# An antibody interface on acyl carrier protein from Pseudomonadota

Target, acyl carrier protein (possibly one domain of it): MSDTPIRDTVLRALGEAVPDADVGHLDPDRRLRDQLDYFDSIDFLNFVEGLHKAFNLDIPERDYPQLATLAGCIDYLQTRLAAR

Starting antibody, each chain numbered sequentially from its first residue: VH: EVQLQESGPSLVKPSQTLSLTCSVTGDSDTSNDLSWIRKFPGNKLEYMGYIIDSGYIYYHPSLKSRISITRDTSKNQHYLQLSSVTTEDTATYYCANGRRTYWGEGTLVTVSA VL: DIVLTQSPATLSVTPGDSVSLSCRASQSIGTALHWYQQKSHESPRLLIKYASVSVSGIPSRFSGSGSGTDFTLSINSVETEDFGMYFCQQTYEFPITFGGGTKLEIK

Folding the sequences together gives this model.
């Protein structure tokens, strides 16, 4: 099944949170922090805010570990969107 | 250009609640992200907390039981409350934007009997 | 908590000297390290973000380097307005922490 709309939205939110990031070459199974030169914990909170706005979805702090990789973000959002 | 200004009482008694306001003015399209930072005597800085545009808040763990960060978007104001203060809370309190490129002037709060 | 250790605690120089200030992290923090200047009676001013990225409006004599655990702020040809306190800050993980500062003073 294609995840392209969710994936594209996640990449856009990530690029907005970290304007200098190259989001076009992410390994979906590696940690975002390990792949991005300028991705700190404050940037992560701004990224989650971008996801919250884009999907109209509250993302509680306890779920943040599920967002460590691009694949994790997509899986998490698919699950949360299906449940509503 | 963004301007930030802290305000509130300069003297607070032990066991009371310290309450400060950060007023945000100026010509800005940026988010309402805001940090509270304090500087103790002896030049030690502490990052107290951060509020993002959606209202999610990070608090420093050592302050989590005593701190509240809130905002009123209609007034462009942010609020810091720190309960049960002691003399160890004497510091200069700053607000700064989310990227910390703009800081308020700071306000010295002394906690003394 | 990640501890940032700044050295030296005080650095005495003559205007025109070039200097380096050190910040060492207790664990790797990648490049999530930022430098601030604070002069007497002023608020902190962001000088360098992400270890080495310049900040608009900051004189080019300020530069930063390093990654992982060892970071350096360099000031090429110190000017009289540069005297004051310098702090590093990490944003790699919460709680966000600052170094203890280096005082840059006139010799």
């Amino acid at each position: 099944m294609s995840d392209t709309p969710i994936r594209d939205t996640v990449l856009r939110a990530l690029g907005e949170a970290v304007p200098d990031a190259d989001v076009g070459h992410l390994d979906p199974d590696r940690r975002l922090r390990d792949q991005l030169d300028y991705f700190d914990s404050i940037d992560f909170l701004n990224f989650v805010e971008g996801l919250h706005k884009a999907f109209n979805l509250d993302i509680p702090e306890r779920d943040y570990p599920q967002l460590a990789t691009l694949a994790g973000c997509i899986d998490y959002l698919q699950t949360r969107l299906a449940a509503r | 250009e963004v301007q930030l200004q802290e305000s509130g009482p300069s003297l607070v008694k032990p066991s009371q609640t310290l309450s400060l306001t950060c007023s945000v003015t100026g010509d800005s399209d940026t988010s309402n992200d805001l940090s509270w930072i304090r500087k103790f005597p002896g030049n030690k800085l502490e990052y107290m907390g951060y509020i993002i545009d959606s209202g999610y808040i990070y608090y420093h763990p050592s302050l989590k039981s005593r701190i509240s960060i809130t905002r009123d978007t209609s007034k462009n104001q942010h609020y810091l409350q720190l309960s049960s203060v002691t003399t160890e809370d004497t510091a200069t309190y700053y607000c700064a934007n989310g990227r910390r490129t703009y800081w308020g002037e700071g306000t010295l709060v002394t906690v003394s009997a | 908590d990640i501890v940032l250790t700044q050295s030296p605690a005080t650095l005495s120089v003559t205007p025109g000297d070039s200097v380096s200030l050190s910040c060492r992290a207790s664990q790797s923090i990648g490049t999530a390290l930022h430098w601030y200047q604070q002069k007497s009676h002023e608020s902190p001013r962001l000088l360098i973000k992400y270890a080495s990225v310049s900040v608009s409006g900051i004189p080019s004599r300020f530069s930063g380097s390093g990654s992982g655990t060892d970071f350096t702020l360099s000031i090429n040809s110190v000017e009289t307005e540069d005297f004051g306190m310098y702090f590093c800050q990490q944003t790699y993980e919460f709680p966000i922490t600052f170094g203890g500062g280096t005082k840059l003073e006139i010799k």

No laboratory binding data stand behind this document; every structure and every effect described is a computed prediction.

## The light-chain CDR-L3 contact with Ser41 and Leu45

Trial 1 made one edit to the starting antibody, light-chain p.Phe94Gln. Phe94, in CDR-L3, had packed against Ser41 and Leu45 of the target. The predicted effect was strongly negative, and the parent sequence stayed as it was. The model gave Gln94 no reliable placement, so its contacts cannot be read. A likely reason is polarity: a glutamine amide is a poorer partner for Leu45 than a nonpolar ring.

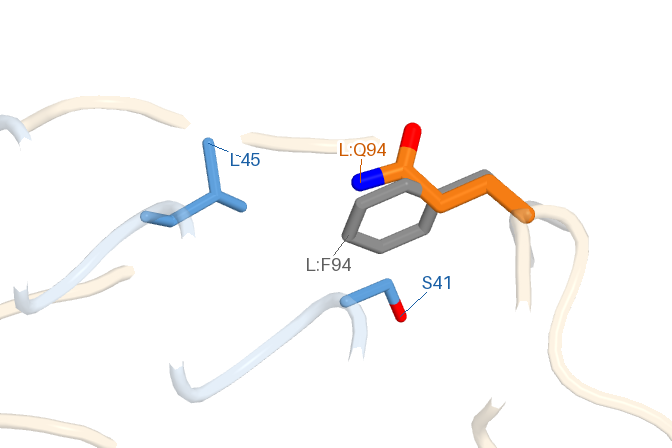
Close-up of light-chain p.Phe94Gln with the target's Ser41 and Leu45; the old side chain is gray, the new one orange and the target's residues blue. Each close-up shows one of several predicted models, with close polar atoms joined by dashes; the description keeps to bonds found in a majority of the models.

Trial 2 combined heavy-chain p.Tyr56Asn/p.Gly98Val with light-chain p.Phe94Tyr. In the parent sequence, Tyr56 of CDR-H2 only grazed the target's Tyr64, and Gly98 of CDR-H3 only grazed Ile42. Phe94 again covered Ser41 and Leu45. Together the edits were predicted to weaken binding, and none was carried forward. No new side chain was placed dependably, so the contacts do not explain the result or show which edit mattered.

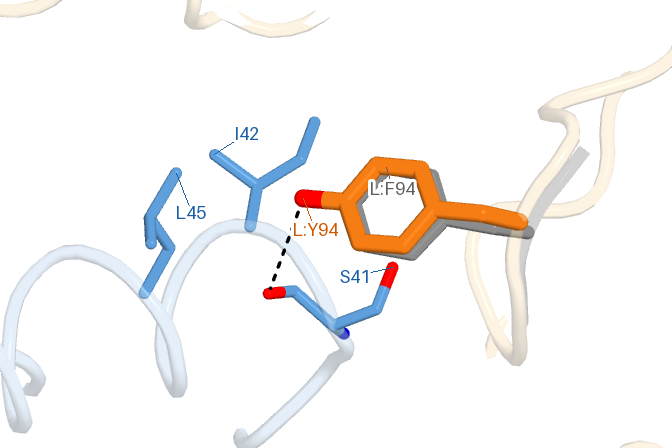
Close-up of light-chain p.Phe94Tyr with the target's Ser41, Ile42 and Leu45.

## The heavy-chain CDR-H2 surface

Trial 3 tested heavy-chain p.Tyr56Trp alone, again replacing a tyrosine with only slight contact to the target's Tyr64. Predicted binding was essentially unchanged, and the parent sequence was kept. Trp56 now packed against Leu45, but neighboring heavy-chain Ile52 lost its contact with Glu49. The gain and the loss may have offset each other.

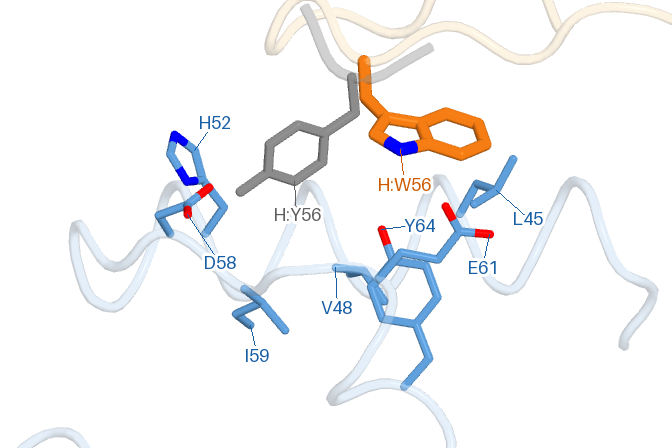
Close-up of heavy-chain p.Tyr56Trp with the target's Leu45, Val48, His52, Asp58, Ile59, Glu61 and Tyr64.

Trial 4 joined heavy-chain p.Tyr56Phe with light-chain p.Ala32Leu/p.Phe94Leu. Besides Tyr56 and Phe94, this changed Ala32 of CDR-L1, which had only a marginal contact with the target's Asp40. Predicted binding was improved, and all three edits entered the parent sequence.

Phe56 packed against Glu49, Leu32 against Tyr38 and Asp40, and Leu94 kept Ser41 and Leu45. Heavy-chain Ile52 and Tyr58 also came to rest on Leu45, while heavy-chain Asp53 lost its salt bridge with Lys53. The broader nonpolar contact probably helped, though the three edits cannot be credited separately.

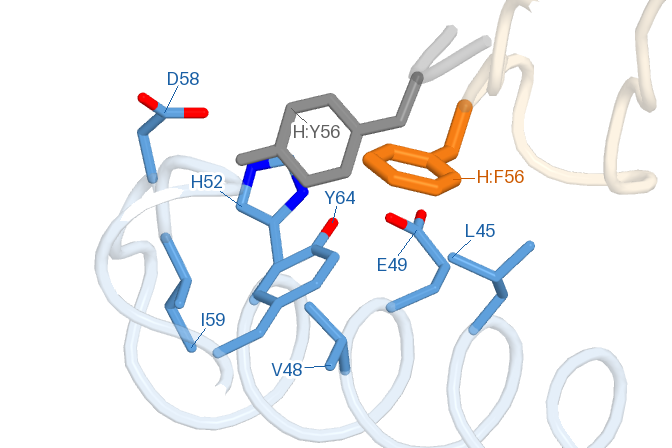
Close-up of heavy-chain p.Tyr56Phe with the target's Leu45, Val48, Glu49, His52, Asp58, Ile59 and Tyr64.

Trial 5 was the single edit heavy-chain p.Ile52Thr. Ile52, in CDR-H2, had packed against the target's Leu45, Asn46 and Glu49. The edit was predicted to boost binding by a large margin, and Thr52 was carried forward. It hydrogen-bonded to Glu49 while still packing against it, and heavy-chain Phe56 now also reached Val48 and His52. Threonine probably suits this spot because it offers a charged glutamate a hydroxyl yet keeps a methyl group for packing.

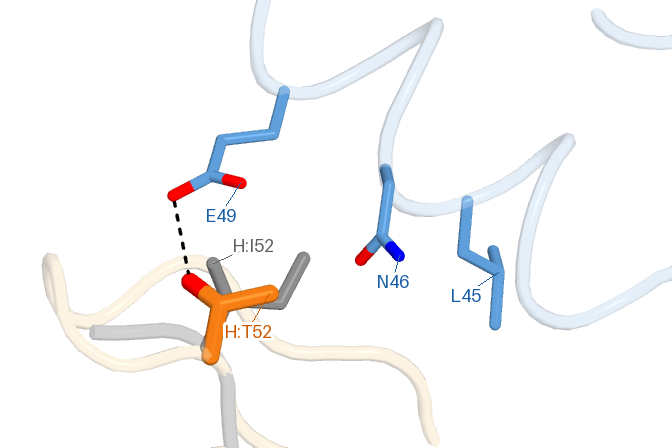
Close-up of heavy-chain p.Ile52Thr with the target's Leu45, Asn46 and Glu49.

## CDR-L1, CDR-L2 and CDR-H3 around Tyr38 and Asp43

Trial 6 combined heavy-chain p.Phe56Asn with light-chain p.Leu32Arg/p.Val53Met. Phe56 had packed against the target's Leu45, Val48, Glu49 and His52, Leu32 against Tyr38 and Asp40, and Val53 of CDR-L2 against Tyr38. The set was predicted to be severely damaging, so the parent sequence did not change.

Arg32 gained side-chain hydrogen bonds to the backbone of Arg33, Leu36 and Phe39, and Met53 still packed against Tyr38. Asn56, however, kept only faint contact with Glu49 and His52. Losing the nonpolar ring at position 56 may have outweighed the new hydrogen bonds, but the trial does not separate the edits.

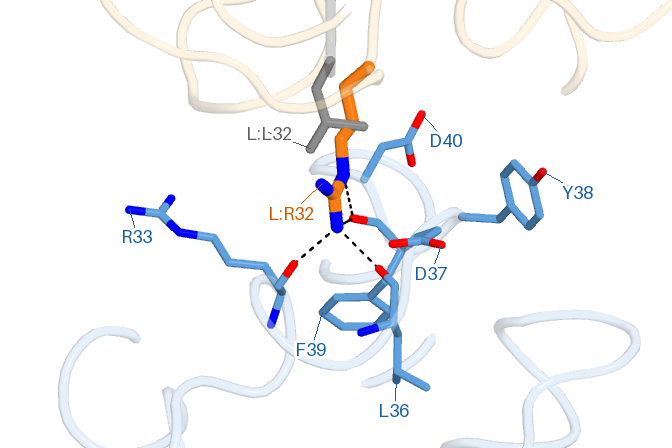
Close-up of light-chain p.Leu32Arg with the target's Arg33, Leu36, Asp37, Tyr38, Phe39 and Asp40.

Trial 7 brought together heavy-chain p.Phe56Lys/p.Arg99Asn and light-chain p.Leu94Tyr. Arg99, in CDR-H3, had formed a salt bridge with the target's Asp43, and Leu94 had packed against Ser41, Leu45 and Tyr64. Predicted binding was greatly reduced, and the edits were dropped. Lys56 made only loose contacts, Asn99 held no lasting one, and Tyr94 lost Tyr64. The missing positive charge opposite Asp43 is one plausible cause among the three changes.

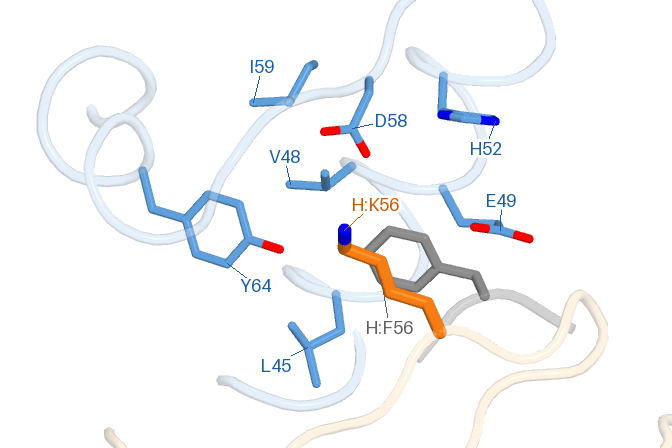
Close-up of heavy-chain p.Phe56Lys with the target's Leu45, Val48, Glu49, His52, Asp58, Ile59 and Tyr64.

Trial 8 joined heavy-chain p.Ser31Ala/p.Arg100Gly with light-chain p.Val53Gln. Ser31 of CDR-H1 had no lasting contact with the target, Arg100 of CDR-H3 was only marginally near Ile42, and Val53 packed against Tyr38. The predicted effect was strongly negative, and the parent sequence stood.

Gln53 exchanged its packing for a hydrogen bond to Tyr38. Elsewhere, heavy-chain Tyr50 lost its hydrogen bond to Asn46, and heavy-chain Phe56 lost Leu45 and His52. Those losses may have contributed, but the contacts do not show which edit caused them.

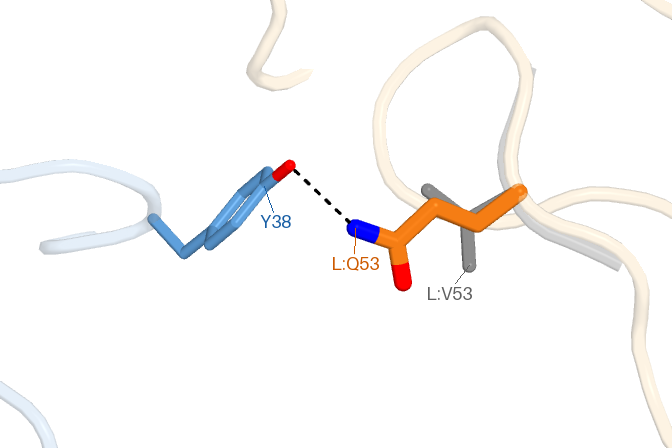
Close-up of light-chain p.Val53Gln with the target's Tyr38.

## CDR-L3 beside Arg33 and Asp40

Trial 9 combined heavy-chain p.Thr52Ser with light-chain p.Thr91Asn/p.Tyr92Lys. Thr52 had held Glu49 of the target. In CDR-L3, Thr91 hydrogen-bonded to Asp40 and, through its backbone, to Ser41, while Tyr92 packed against and hydrogen-bonded to Arg33. The combination was predicted to diminish binding sharply, and nothing was carried forward. None of the three new side chains had a trustworthy position. Lysine would place a positive charge near the target's Arg33, a likely but unisolated drawback.

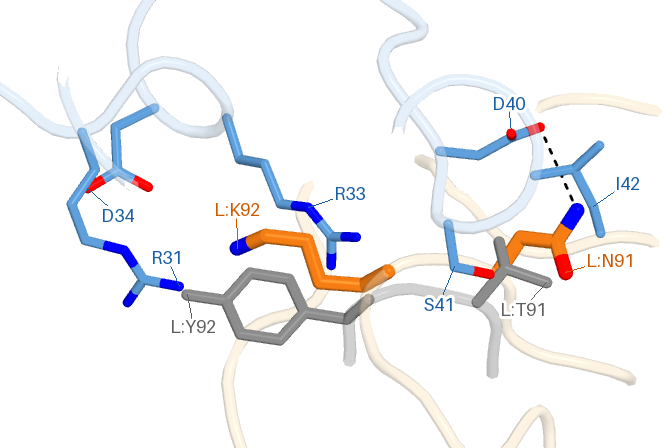
Close-up of light-chain p.Thr91Asn/p.Tyr92Lys with the target's Arg31, Arg33, Asp34, Asp40, Ser41 and Ile42.

Trial 10 combined heavy-chain p.Asp33Asn with light-chain p.Gly30Asp/p.Glu93Asp. Asp33 of CDR-H1 had only slight contact with the target's Asn46, and Gly30 of CDR-L1 had no stable contact. Glu93 of CDR-L3 used its backbone to hydrogen-bond to Ser41. The set was predicted to be advantageous, and all three edits joined the parent sequence.

Asp93 formed a salt bridge with Arg33, a sensible pairing of opposite charges that may explain part of the gain. Asn33 still only skimmed Asn46, and Asp30 lay near the like-charged Asp34, so the contribution of each edit remains unknown.

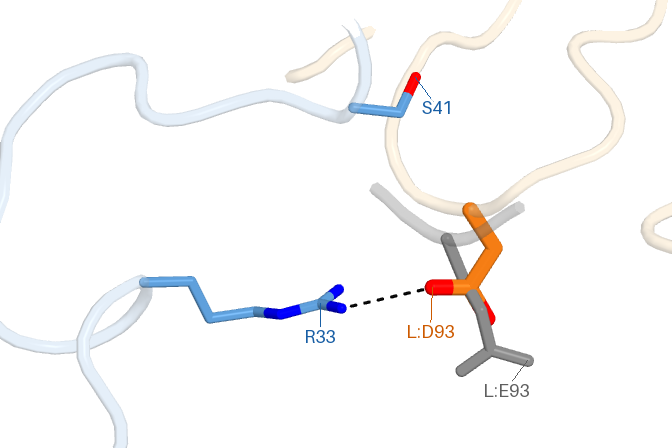
Close-up of light-chain p.Glu93Asp with the target's Arg33 and Ser41.

## CDR-H2 and CDR-L1 against Glu49 and Tyr38

Trial 11 tested heavy-chain p.Thr52Ser/p.Arg100Lys with light-chain p.Asp30Ser. Thr52 both packed against and hydrogen-bonded to the target's Glu49, Arg100 had marginal contact with Ile42, and Asp30 sat near Asp34. Predicted binding was reduced by a large margin, leaving the parent sequence intact.

Ser52 kept the hydrogen bond to Glu49 but not the packing, consistent with the loss of threonine's methyl group. Lys100 and Ser30 made no lasting contact. Removing the like charge near Asp34 did not rescue the combination, whose separate effects are unresolved.

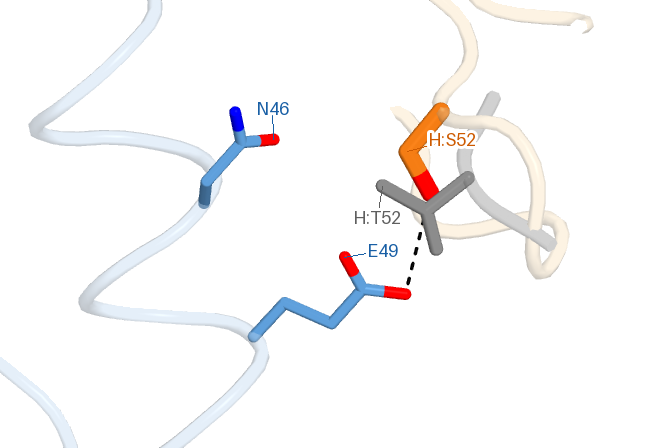
Close-up of heavy-chain p.Thr52Ser with the target's Asn46 and Glu49.

Trial 12 joined heavy-chain p.Tyr58Gly with light-chain p.Leu32Tyr/p.Leu94Glu. Tyr58 of CDR-H2 had packed against Leu45 and Glu61 of the target, Leu32 against Tyr38 and Asp40, and Leu94 against Ser41, Leu45 and Tyr64. The edits were predicted to weaken binding severely and were not kept. The model could not place the replacements with confidence. Glycine has no side chain with which to replace tyrosine's contacts, which may be part of the cause.

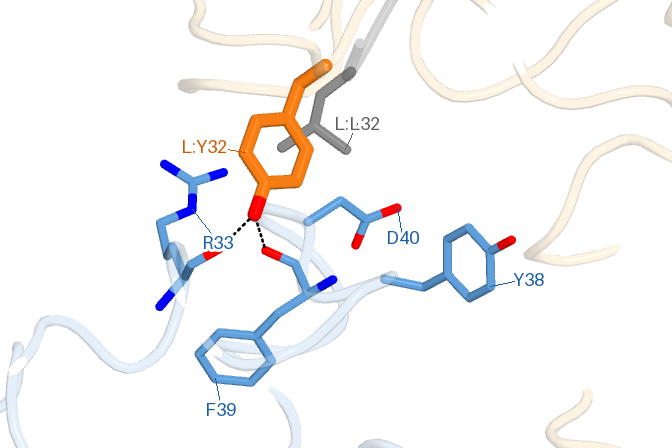
Close-up of light-chain p.Leu32Tyr with the target's Arg33, Tyr38, Phe39 and Asp40.

## CDR-L3 from Arg33 to Tyr64

Trial 13 combined heavy-chain p.Ser54Glu with light-chain p.Thr91Ala/p.Tyr92Phe. Ser54 of CDR-H2 had hydrogen-bonded to the target's Glu49, Thr91 to Asp40, and Tyr92 to Arg33. The predicted effect was negative, and the parent sequence was retained.

Ala91 kept its backbone bonds to Ser41 but lost the one to Asp40. Phe92 still packed against Arg33 without the side-chain hydrogen bond, and light-chain Asp93 lost its salt bridge there. Glu54 packed against the like-charged Glu49. Fewer polar links to charged target residues probably hurt, though the edits were not separated.

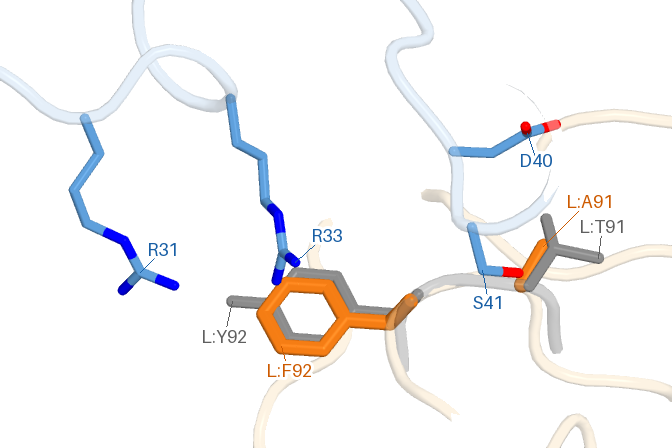
Close-up of light-chain p.Thr91Ala/p.Tyr92Phe with the target's Arg31, Arg33, Asp40 and Ser41.

Trial 14 made light-chain p.Leu94Phe alone, replacing the leucine that touched Ser41, Leu45 and Tyr64 of the target. It was predicted to be highly damaging, and Leu94 stayed. Phe94 kept Ser41 and Leu45 but lost Tyr64. On the heavy chain, Phe56 and Tyr58 both lost Leu45, even as Asp53 regained a salt bridge with Lys53. The bulkier aromatic ring may fit less well beside these neighbors.

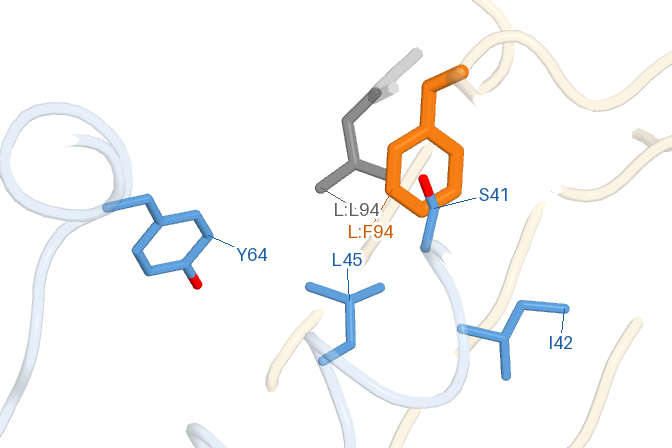
Close-up of light-chain p.Leu94Phe with the target's Ser41, Ile42, Leu45 and Tyr64.

Trial 15 made light-chain p.Tyr92Asn/p.Asp93Ser/p.Leu94Ala. Tyr92 had packed against and hydrogen-bonded to the target's Arg33, Asp93 had formed a salt bridge with it, and Leu94 had covered Ser41, Leu45 and Tyr64. Predicted binding was greatly reduced, so the parent sequence remained. Asn92 kept hydrogen bonds to Arg33 but not the packing, Ser93 only brushed Ser41, and Ala94 had no steady contact. The loss of both charge pairing and nonpolar surface is a reasonable joint explanation.

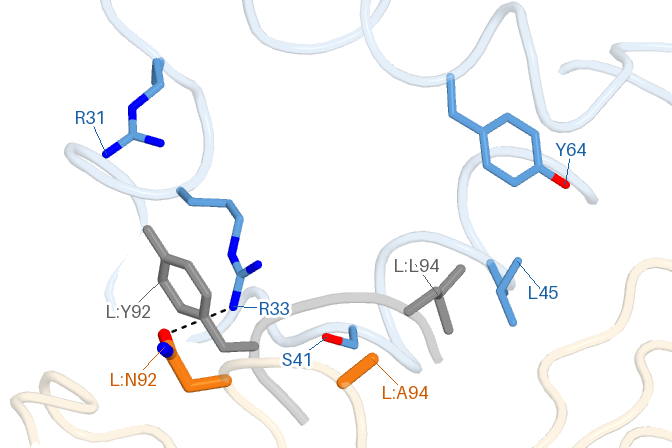
Close-up of light-chain p.Tyr92Asn/p.Leu94Ala with the target's Arg31, Arg33, Ser41, Leu45 and Tyr64.

## The complete interface

The overall best was the parent sequence set in trial 10, predicted to bind far more strongly than the starting antibody. It carried heavy-chain p.Asp33Asn/p.Ile52Thr/p.Tyr56Phe and light-chain p.Gly30Asp/p.Ala32Leu/p.Glu93Asp/p.Phe94Leu.

Final antibody: VH: EVQLQESGPSLVKPSQTLSLTCSVTGDSDTSNNLSWIRKFPGNKLEYMGYITDSGFIYYHPSLKSRISITRDTSKNQHYLQLSSVTTEDTATYYCANGRRTYWGEGTLVTVSA VL: DIVLTQSPATLSVTPGDSVSLSCRASQSIDTLLHWYQQKSHESPRLLIKYASVSVSGIPSRFSGSGSGTDFTLSINSVETEDFGMYFCQQTYDLPITFGGGTKLEIK

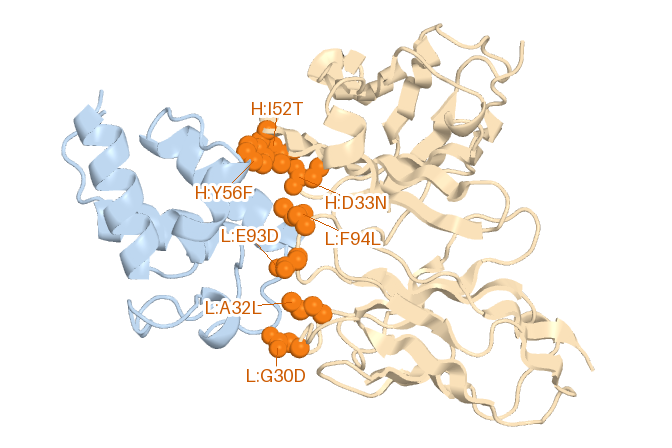
The whole final complex, with the target pale blue, the binder pale orange and the side chains that differ from the start shown as orange spheres.

## What this target wants from a binder

The predictions favored a nonpolar center around the target's Leu45, ringed by polar and charged contacts. The clearest lessons came from edits made alone. At heavy-chain position 52, threonine was strongly preferred to isoleucine beside Glu49. Serine appeared only in damaging combinations, so its own effect is uncertain. At light-chain position 94, leucine was strongly preferred to phenylalanine in the later parent sequence, and glutamine was much worse than phenylalanine in the starting one. Tyrosine, glutamate and alanine there also belonged to unfavorable sets.

Heavy-chain position 56 appeared to suit an aromatic side chain. Tryptophan matched tyrosine, phenylalanine arrived in a favorable set, and asparagine and lysine occurred only in unfavorable ones. Leucine at light-chain position 32 has similar, unisolated support for packing against Tyr38 and Asp40.

Around the rim, charge and hydrogen bonding seemed to matter. The predictions favored keeping heavy-chain Arg99 opposite Asp43, light-chain Thr91 at Asp40, and light-chain Tyr92 and Asp93 at Arg33, although every test of these positions included other edits. The cautions are to avoid stripping nonpolar surface from around Leu45, placing positive charge against Arg33, or giving up the partners of Asp40 and Asp43. A new hydrogen bond alone was no assurance of a better prediction, as the combinations with light-chain Arg32 and Gln53 showed.